Substitutions in a minibinder directed at molybdenum cofactor guanylyltransferase

The target is molybdenum cofactor guanylyltransferase from Hyphomicrobiales.

Target sequence: MSGSIAGLVLAGGLSRRMGGGEKGLQLLGGQTMISRVIDRIAPQVETLAINANADPEPYLQFGLPVLPDTIGGHAGPLAGVLTGLEWASTLPGVTHLVSAATDTPFLPLDLVRRFAVLSGPERIVIARSEGNRHPVFGLWPVALREDLAEWLATSDTMKVLAWVHRHDFTFCDFEAAGDDAPDPFFNANTPDELAEAERYLAGTAA

Starting minibinder, 69 residues: MEEEEEERLRREAIQLLAFQNQLVEARQKRGKREEVVKKVKEQWKIYKTSKTFEEARKGYEELLREARR

Co-folded model of the target and the binder:
Amino acid sequence: MSGSIAGLVLAGGLSRRMGGGEKGLQLLGGQTMISRVIDRIAPQVETLAINANADPEPYLQFGLPVLPDTIGGHAGPLAGVLTGLEWASTLPGVTHLVSAATDTPFLPLDLVRRFAVLSGPERIVIARSEGNRHPVFGLWPVALREDLAEWLATSDTMKVLAWVHRHDFTFCDFEAAGDDAPDPFFNANTPDELAEAERYLAGTAA
Amino acid sequence: MEEEEEERLRREAIQLLAFQNQLVEARQKRGKREEVVKKVKEQWKIYKTSKTFEEARKGYEELLREARR
């Protein structure tokens, strides 16, 4: 692979992705989930930014670029991906963008390496685990940014996979680190799931 | 015409993203994380309070000049 990869954490303000609004800012084991995501993905990419729109203040503490969307009136993860691709297009030598959610504290430490093995100049790679597709975690060619911008302006659907299926793409399959480890793309949607994640961290920290 | 206006606004937004990256890069070379955080916060303030693209651009250029000093 001849180009480098930039990373984007999708913190989209009033996103419909999560109940409870600012979920990535909730603590897990004394550290916000977004901080855990940043710690895990930053070493894997050439440079990292955060995409946020409504209120950037919670994200300014990480010392990273915080990028508002470049097009208005759109919702969903693809608007954030477009922002990342447009940002990456301003970075010399960057050919691909990897995207990540704010609330997946156990994301694979080999995510980008695994994506890079499958990459191509115009090939999209989407994370999958336990048969579940995780389109927020993708590798996106910068070469596709104009197509995405046009599609978002003209399409009657904003579903990520609807756009992905128009291009060369593949899935990258990930597995849990061990029998008791959570799914690598686990995100807590309920207090019980958060408590489970806390118990897992307490067991591994000892 | 509306399509041409949308494309212009998109190009302007992309230029503003490029400024933020340059600002972070310049300060990381010279300072600590806290100084980077301060500059990113100042850039967002300019972004939110500017009435025109040209006002934002001028504010960003001054901020970048300061970060490179």

All structures here are computed, so every effect on binding is a prediction rather than a measurement.

Round 1. The paired binder substitutions Ala18→Lys and Val24→Leu are predicted to weaken binding to the target. In the starting design these first-helix residues rest against target Thr90 and Pro65, respectively, whereas the variant cannot be placed reliably. Both side chains grow, so crowding is plausible, but their effects cannot be separated here. The starting design remains the incumbent, the best design so far.

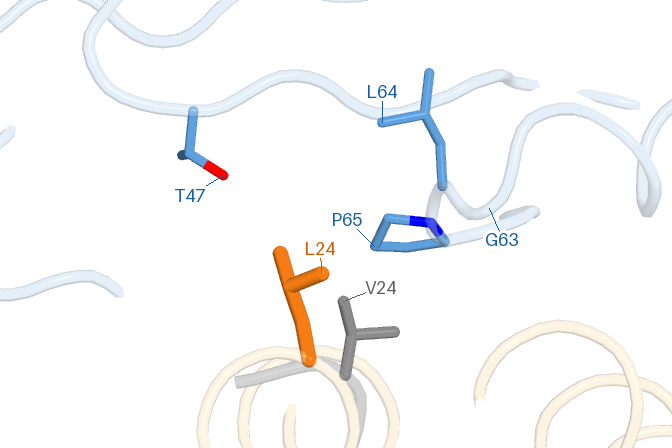
Binder Val24→Leu, with the old side chain in gray, the new one in orange and target Thr47, Gly63, Leu64 and Pro65 in blue. The close-ups each come from a single predicted structure, whose polar contacts are dashed; some don't hold up in repeat predictions, and the text doesn't count them.

Round 2. For the variant with Glu3→Arg and Leu17→Tyr, predicted binding improves. Both positions lie in the first helix, and neither residue at position 3 engages the target consistently. Leu17 lies against target Leu67, Thr70 and Trp87; tyrosine keeps these partners, reaches Thr83 and Glu86, and hydrogen bonds to the backbone of target Pro68. Binder Arg10 also gains contact with target Ala149. A larger ring with a polar tip is the likelier source of the gain, although the pairing leaves this unproven. Both substitutions are carried forward.

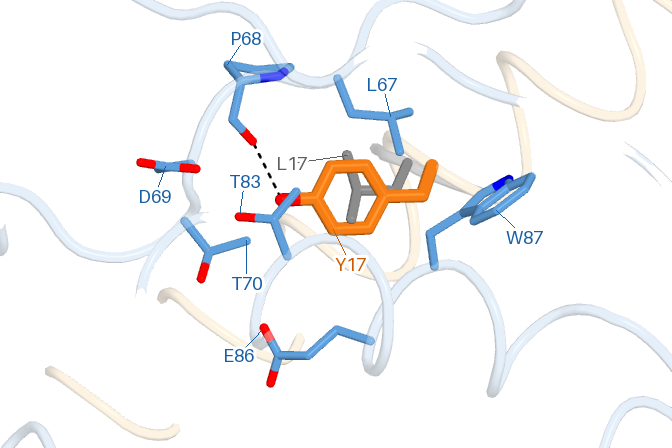
Binder Leu17→Tyr among target Leu67, Pro68, Thr70, Thr83, Glu86 and Trp87.

Round 3. In the variant with Val24→Leu alone, modelled recognition of the target is poorer. Valine sits against target Pro65, and leucine extends that contact to Leu64. Touching more of the target is therefore no guarantee of improvement, and the longer side chain may fit less comfortably between the two proteins. The incumbent keeps Val24.

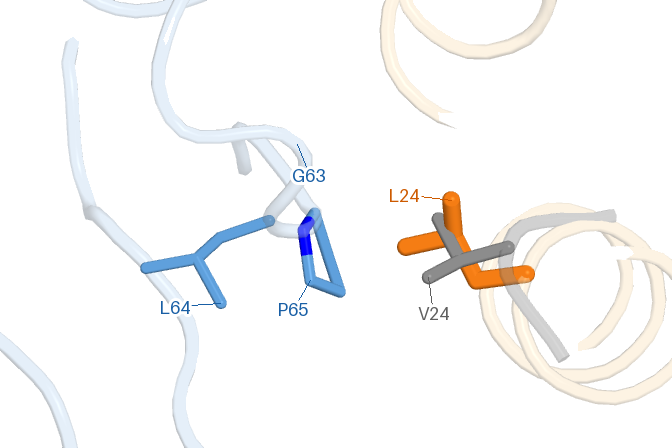
Binder Val24→Leu beside target Gly63, Leu64 and Pro65.

Round 4. The binder bearing Arg33→Gln is expected to hold the target far less well than the incumbent. Arg33, in the second helix, only grazes target Phe62, yet its replacement leaves no dependable model of the complex. The length or positive charge of arginine may matter, but so slight a contact does not explain so large a loss. Arg33 stays.

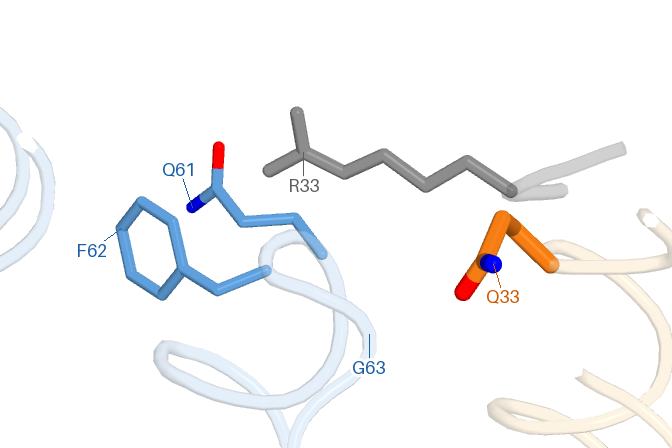
Binder Arg33→Gln near target Gln61, Phe62 and Gly63.

Round 5. Tyr17→Asp greatly weakens predicted binding. Tyrosine occupies a site formed by target Leu67, Thr70, Thr83, Glu86 and Trp87 and bonds to the Pro68 backbone, while the variant has no well-defined placement. Aspartate is probably too short to fill this space, and it would bring a negative charge close to both nonpolar side chains and the acidic Glu86. The substitution is discarded.

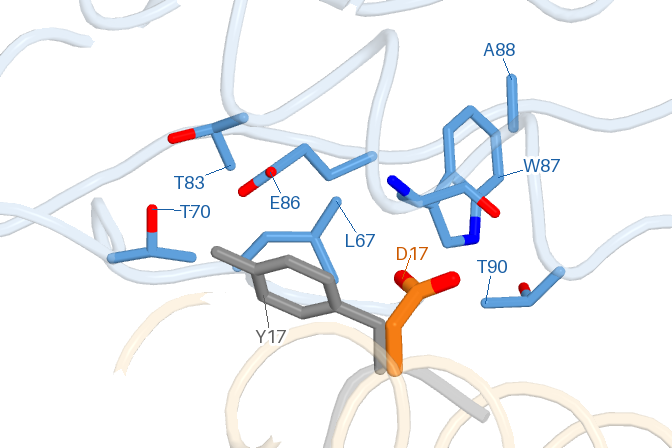
Binder Tyr17→Asp, laid onto the earlier design's pose, with target Leu67, Thr70, Thr83, Glu86 and Trp87.

Round 6. For the Val37→Lys variant, binding is computed to improve. This second-helix valine touches target Leu60 and Gln61, and lysine retains only Leu60. The gains appear elsewhere: binder Arg33 hydrogen bonds to the backbone of target Phe62, binder Val40 meets target Val66, and binder Trp44 meets target Asn53. Lysine generally suits a helix better than valine and may let this one settle more favorably. The variant becomes the incumbent.

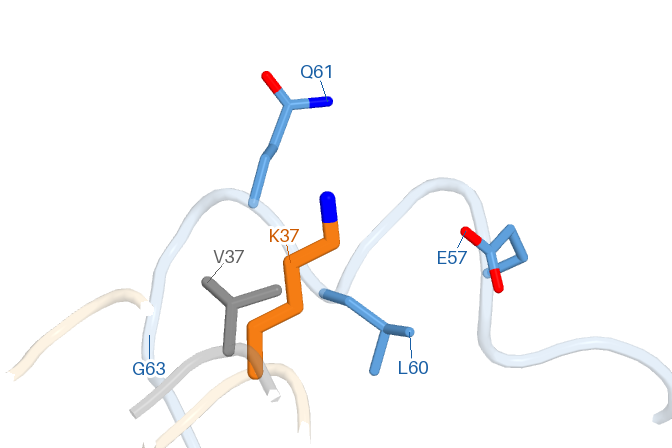
Binder Val37→Lys with target Glu57, Leu60, Gln61 and Gly63.

Round 7. In the Tyr47→Gln variant, predicted recognition is poorer. The tyrosine, on the second helix, covers target Pro68 and Thr70, whereas glutamine scarcely reaches Pro68. Binder Tyr17 picks up packing against that proline, evidently without making up the difference. The result suggests that this stretch of target loop prefers a substantial nonpolar partner. Tyr47 is retained.

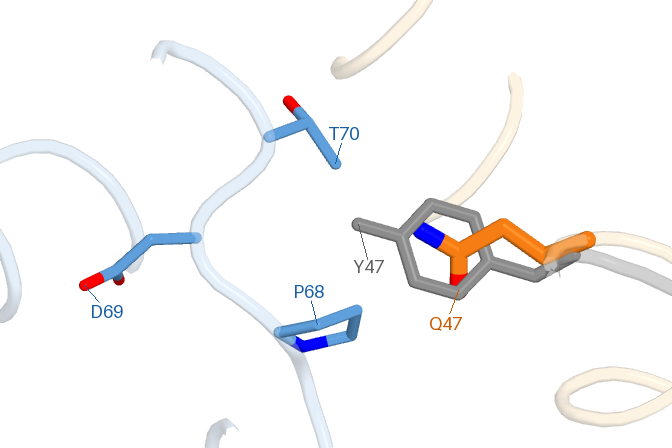
Binder Tyr47→Gln opposite target Pro68, Asp69 and Thr70.

Round 8. The binder bearing Val36→Leu is predicted to adhere far less well than the incumbent. Either side chain at this second-helix position rests on target Gly63, and the variant even adds a hydrogen bond between binder Asn21 and target Thr90, so the contacts do not account for the loss. Glycine permits a very close approach, which a longer side chain might obstruct. Val36 is kept.

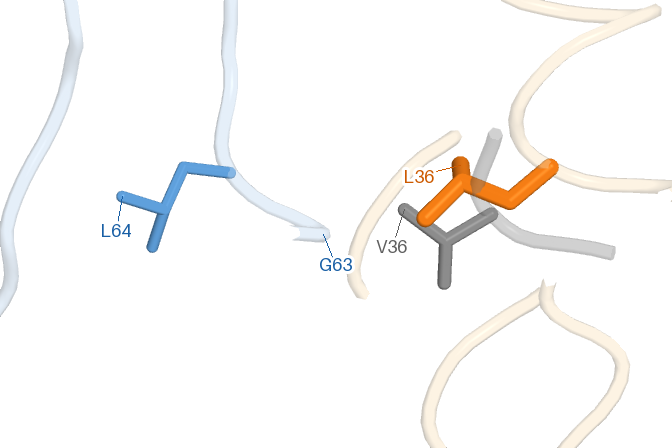
Binder Val36→Leu next to target Gly63 and Leu64.

Round 9. Lys48→Trp sharply weakens modelled binding. From the second helix, Lys48 hydrogen bonds to the backbone of target Ala54; with tryptophan, no trustworthy arrangement of the complex emerges. A flexible chain ending in an amino group is well suited to reaching a backbone carbonyl, and a bulky, rigid indole probably cannot do the same here. The incumbent stands.

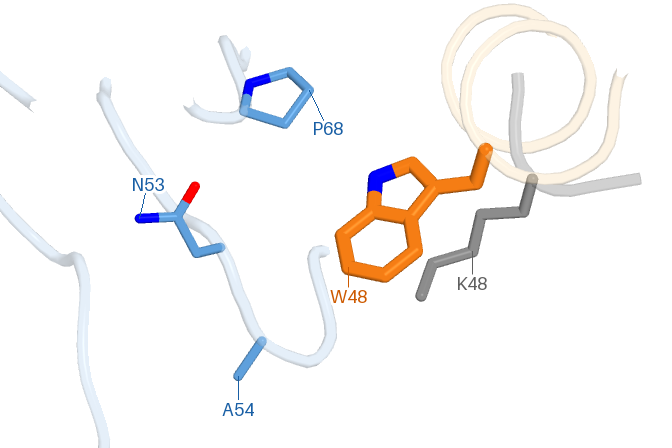
Binder Lys48→Trp with target Asn53, Ala54 and Pro68.

Round 10. For the Asn21→Trp variant, predicted binding deteriorates severely. In the incumbent, this first-helix asparagine lightly brushes target Pro65, Trp87 and Leu91. Such nonpolar neighbours might seem to invite a large aromatic group, but the variant's position on the target becomes uncertain. Light contact need not mean that there is room for an indole. Asn21 remains.

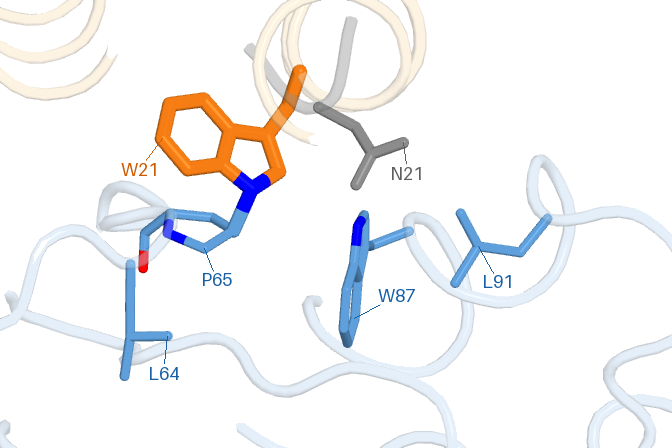
Binder Asn21→Trp among target Leu64, Pro65, Trp87 and Leu91.

Round 11. In the Tyr47→Met variant, computed recognition is essentially intact. Methionine preserves the packing against target Pro68 while giving up Thr70. Taken with the glutamine result, this suggests that covering the proline is the main task of binder position 47 and that an aromatic ring is dispensable. With no clear gain, the incumbent keeps its tyrosine.

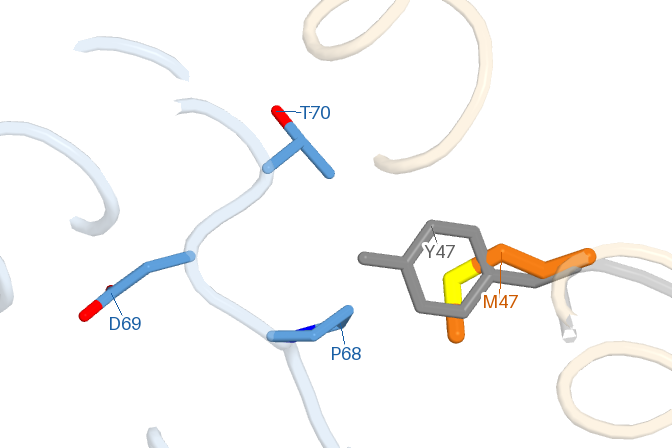
Binder Tyr47→Met opposite target Pro68, Asp69 and Thr70.

Round 12. The binder bearing Asn21→Met and Gln28→Tyr is expected to grip the target much less well than the incumbent. Methionine settles against target Leu91 in place of the glancing contacts of asparagine. Further along the first helix, Gln28 hydrogen bonds to the backbone of target Gly63, which tyrosine merely skims. Binder Gln20 also loses its packing on target Val66. The missing backbone bond may contribute, but neither substitution is isolated, and neither is kept.

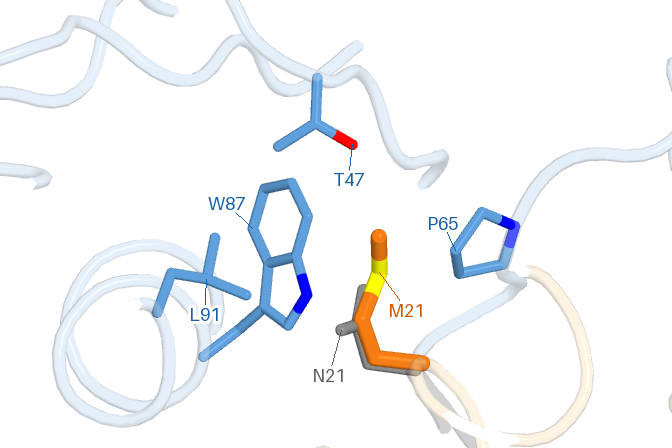
Binder Asn21→Met with target Thr47, Pro65, Trp87 and Leu91.

Round 13. Tyr17→Phe is predicted to weaken binding greatly. Phenylalanine preserves the ring's contacts with target Leu67, Thr83, Glu86 and Trp87, but lacks the hydrogen bonds that tyrosine makes here to the Pro68 backbone and to Thr83. New contacts from binder Arg3, Asn21 and Trp44 to target Glu150, Thr90 and Leu67, respectively, do not compensate. Because only a hydroxyl is removed, the comparison points strongly to that group as an anchor. Tyr17 stays.

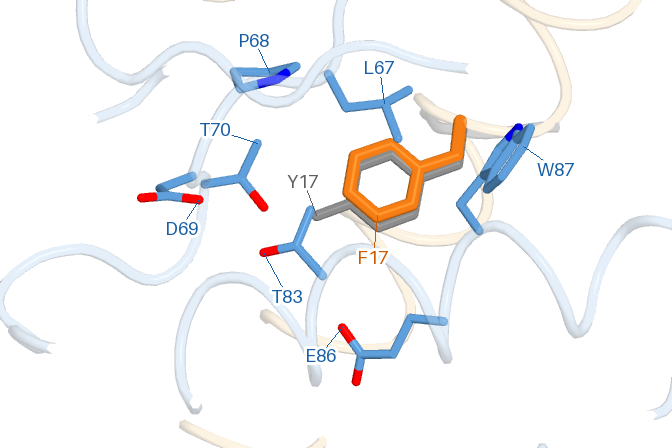
Binder Tyr17→Phe among target Leu67, Pro68, Thr70, Thr83, Glu86 and Trp87.

Round 14. For the Leu23→Ile variant, modelled binding improves. Neither isomer at this first-helix position makes lasting contact with the target, and elsewhere binder Gln20 ceases to pack against target Val66. The contacts thus leave the gain unexplained, although an indirect effect on the binder's own packing is possible. Ile23 joins the incumbent.

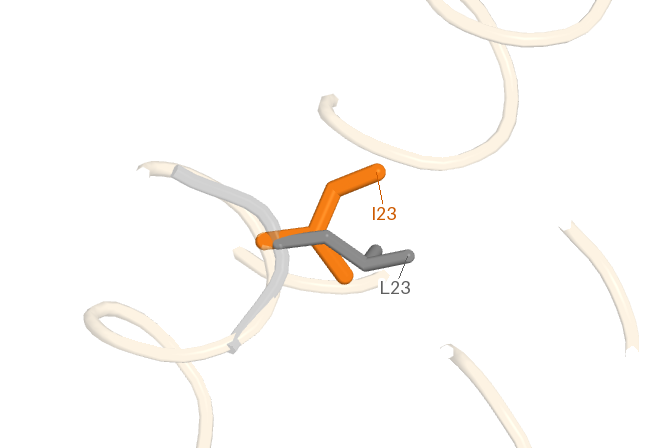
Binder Leu23→Ile, with no target residue near enough to be drawn.

Round 15. With Val24→Leu made in the present incumbent, predicted recognition is far poorer. Leucine touches target Pro65 as valine does, but binder Leu16 parts from target Pro68, binder Tyr47 from target Thr70, and binder Gln28 loses its bond to the target Gly63 backbone. These scattered losses suggest that the extra bulk shifts the binder's seating, which would also fit rounds 1 and 3. Val24 is retained.

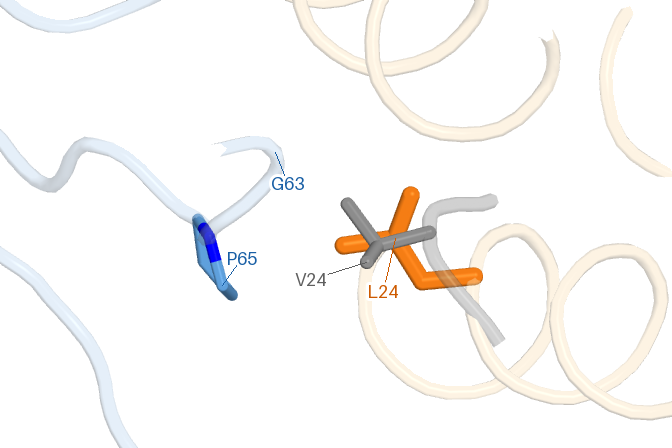
Binder Val24→Leu beside target Gly63 and Pro65.

Round 16. The binder bearing Val36→Ile is computed to attach much more weakly than the incumbent. Isoleucine still meets target Gly63, but the hydrogen bond from binder Gln28 to that glycine's backbone disappears. Isoleucine shares the branching of valine and adds only one carbon, so its resemblance to leucine in outcome implies that size is the constraint. The incumbent is unchanged.

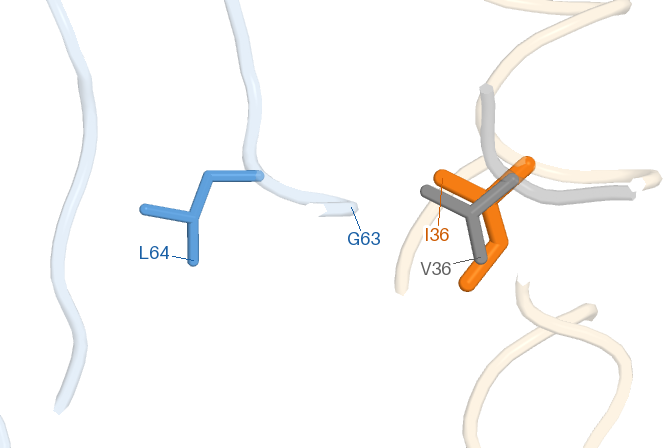
Binder Val36→Ile next to target Gly63 and Leu64.

Round 17. Together, Ala18→Lys and Tyr47→Gln severely weaken predicted binding. In the incumbent, Ala18 lies against target Thr90 and Tyr47 against target Pro68 and Thr70; the variant finds no reliable docking arrangement. Glutamine is already unfavorable alone in round 7, and lysine may add crowding near Thr90, but its share is unknown because it has appeared only in pairs. Both substitutions are dropped.

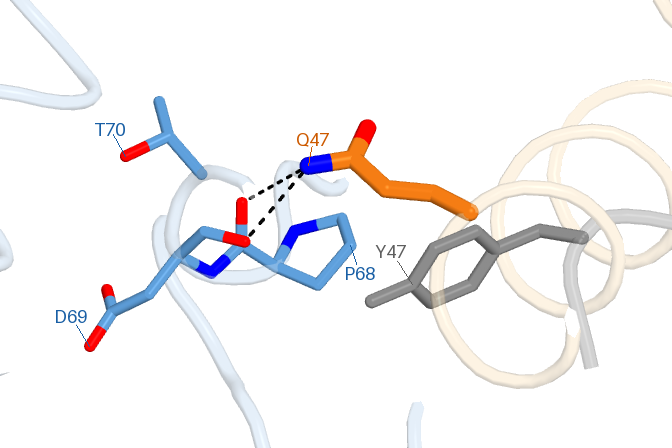
Binder Tyr47→Gln with target Pro68, Asp69 and Thr70.

Round 18. For the Asn21→Asp variant, binding is expected to deteriorate greatly. Asparagine here rests against target Leu91, whereas aspartate makes only marginal contact with Pro65, Trp87 and Leu91, and binder Tyr47 loses target Thr70. Since the two side chains are nearly identical in shape, the likely cost is a negative charge in largely nonpolar surroundings. Asn21 is kept.

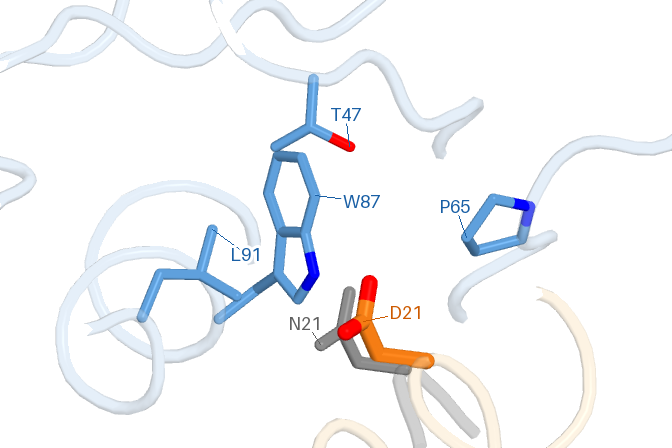
Binder Asn21→Asp with target Thr47, Pro65, Trp87 and Leu91.

The best design overall is the incumbent established in round 14. It carries Glu3→Arg, Leu17→Tyr, Leu23→Ile and Val37→Lys, has a confidently modelled interface, and is predicted to bind far better than the starting design.

Final sequence: MEREEEERLRREAIQLYAFQNQIVEARQKRGKREEVKKKVKEQWKIYKTSKTFEEARKGYEELLREARR

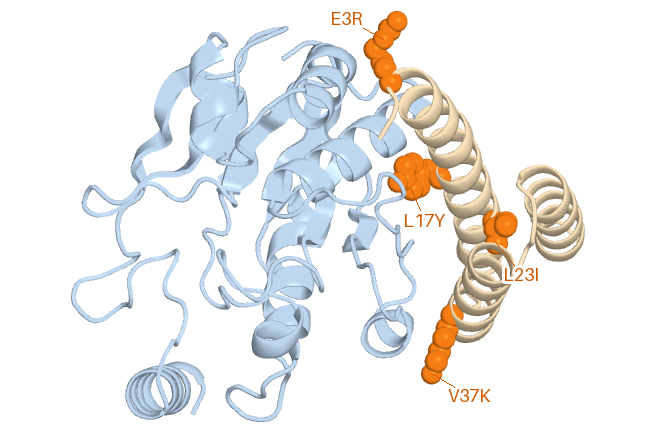
The whole final complex, with the target in pale blue, the binder in pale orange and the side chains that differ from the start as orange spheres.

The predictions favor a binder whose helices combine close packing with hydrogen bonds to the backbone of the target's loops. The clearest preference is for tyrosine at binder position 17, with its ring against target Leu67, Thr83, Glu86 and Trp87 and its hydroxyl available to the Pro68 backbone. Further backbone bonds join binder Gln28, Arg33 and Lys48 to target Gly63, Phe62 and Ala54, respectively, and long polar side chains appear to suit these positions, though Gln28 is changed only in a pair. Binder Gln20 and Trp44 bond to the backbone of target Val66, while salt bridges link binder Arg10 to target Glu86 and Glu146, and binder Lys41 to target Glu57. These last four binder residues are never varied, so their importance is inferred from structure alone.

Around these anchors, the models favor compact valines at binder positions 24 and 36, a small neutral amide at 21, and tyrosine or methionine at 47 to cover target Pro68. Lysine at 37 and isoleucine at 23 are also preferred, apparently for indirect reasons, and alanine is the cautious choice at 18. The predictions argue against enlarging either valine, placing an acid at 17 or 21, introducing tryptophan at 21 or 48, using glutamine at 33 or 47, or removing the hydroxyl of Tyr17.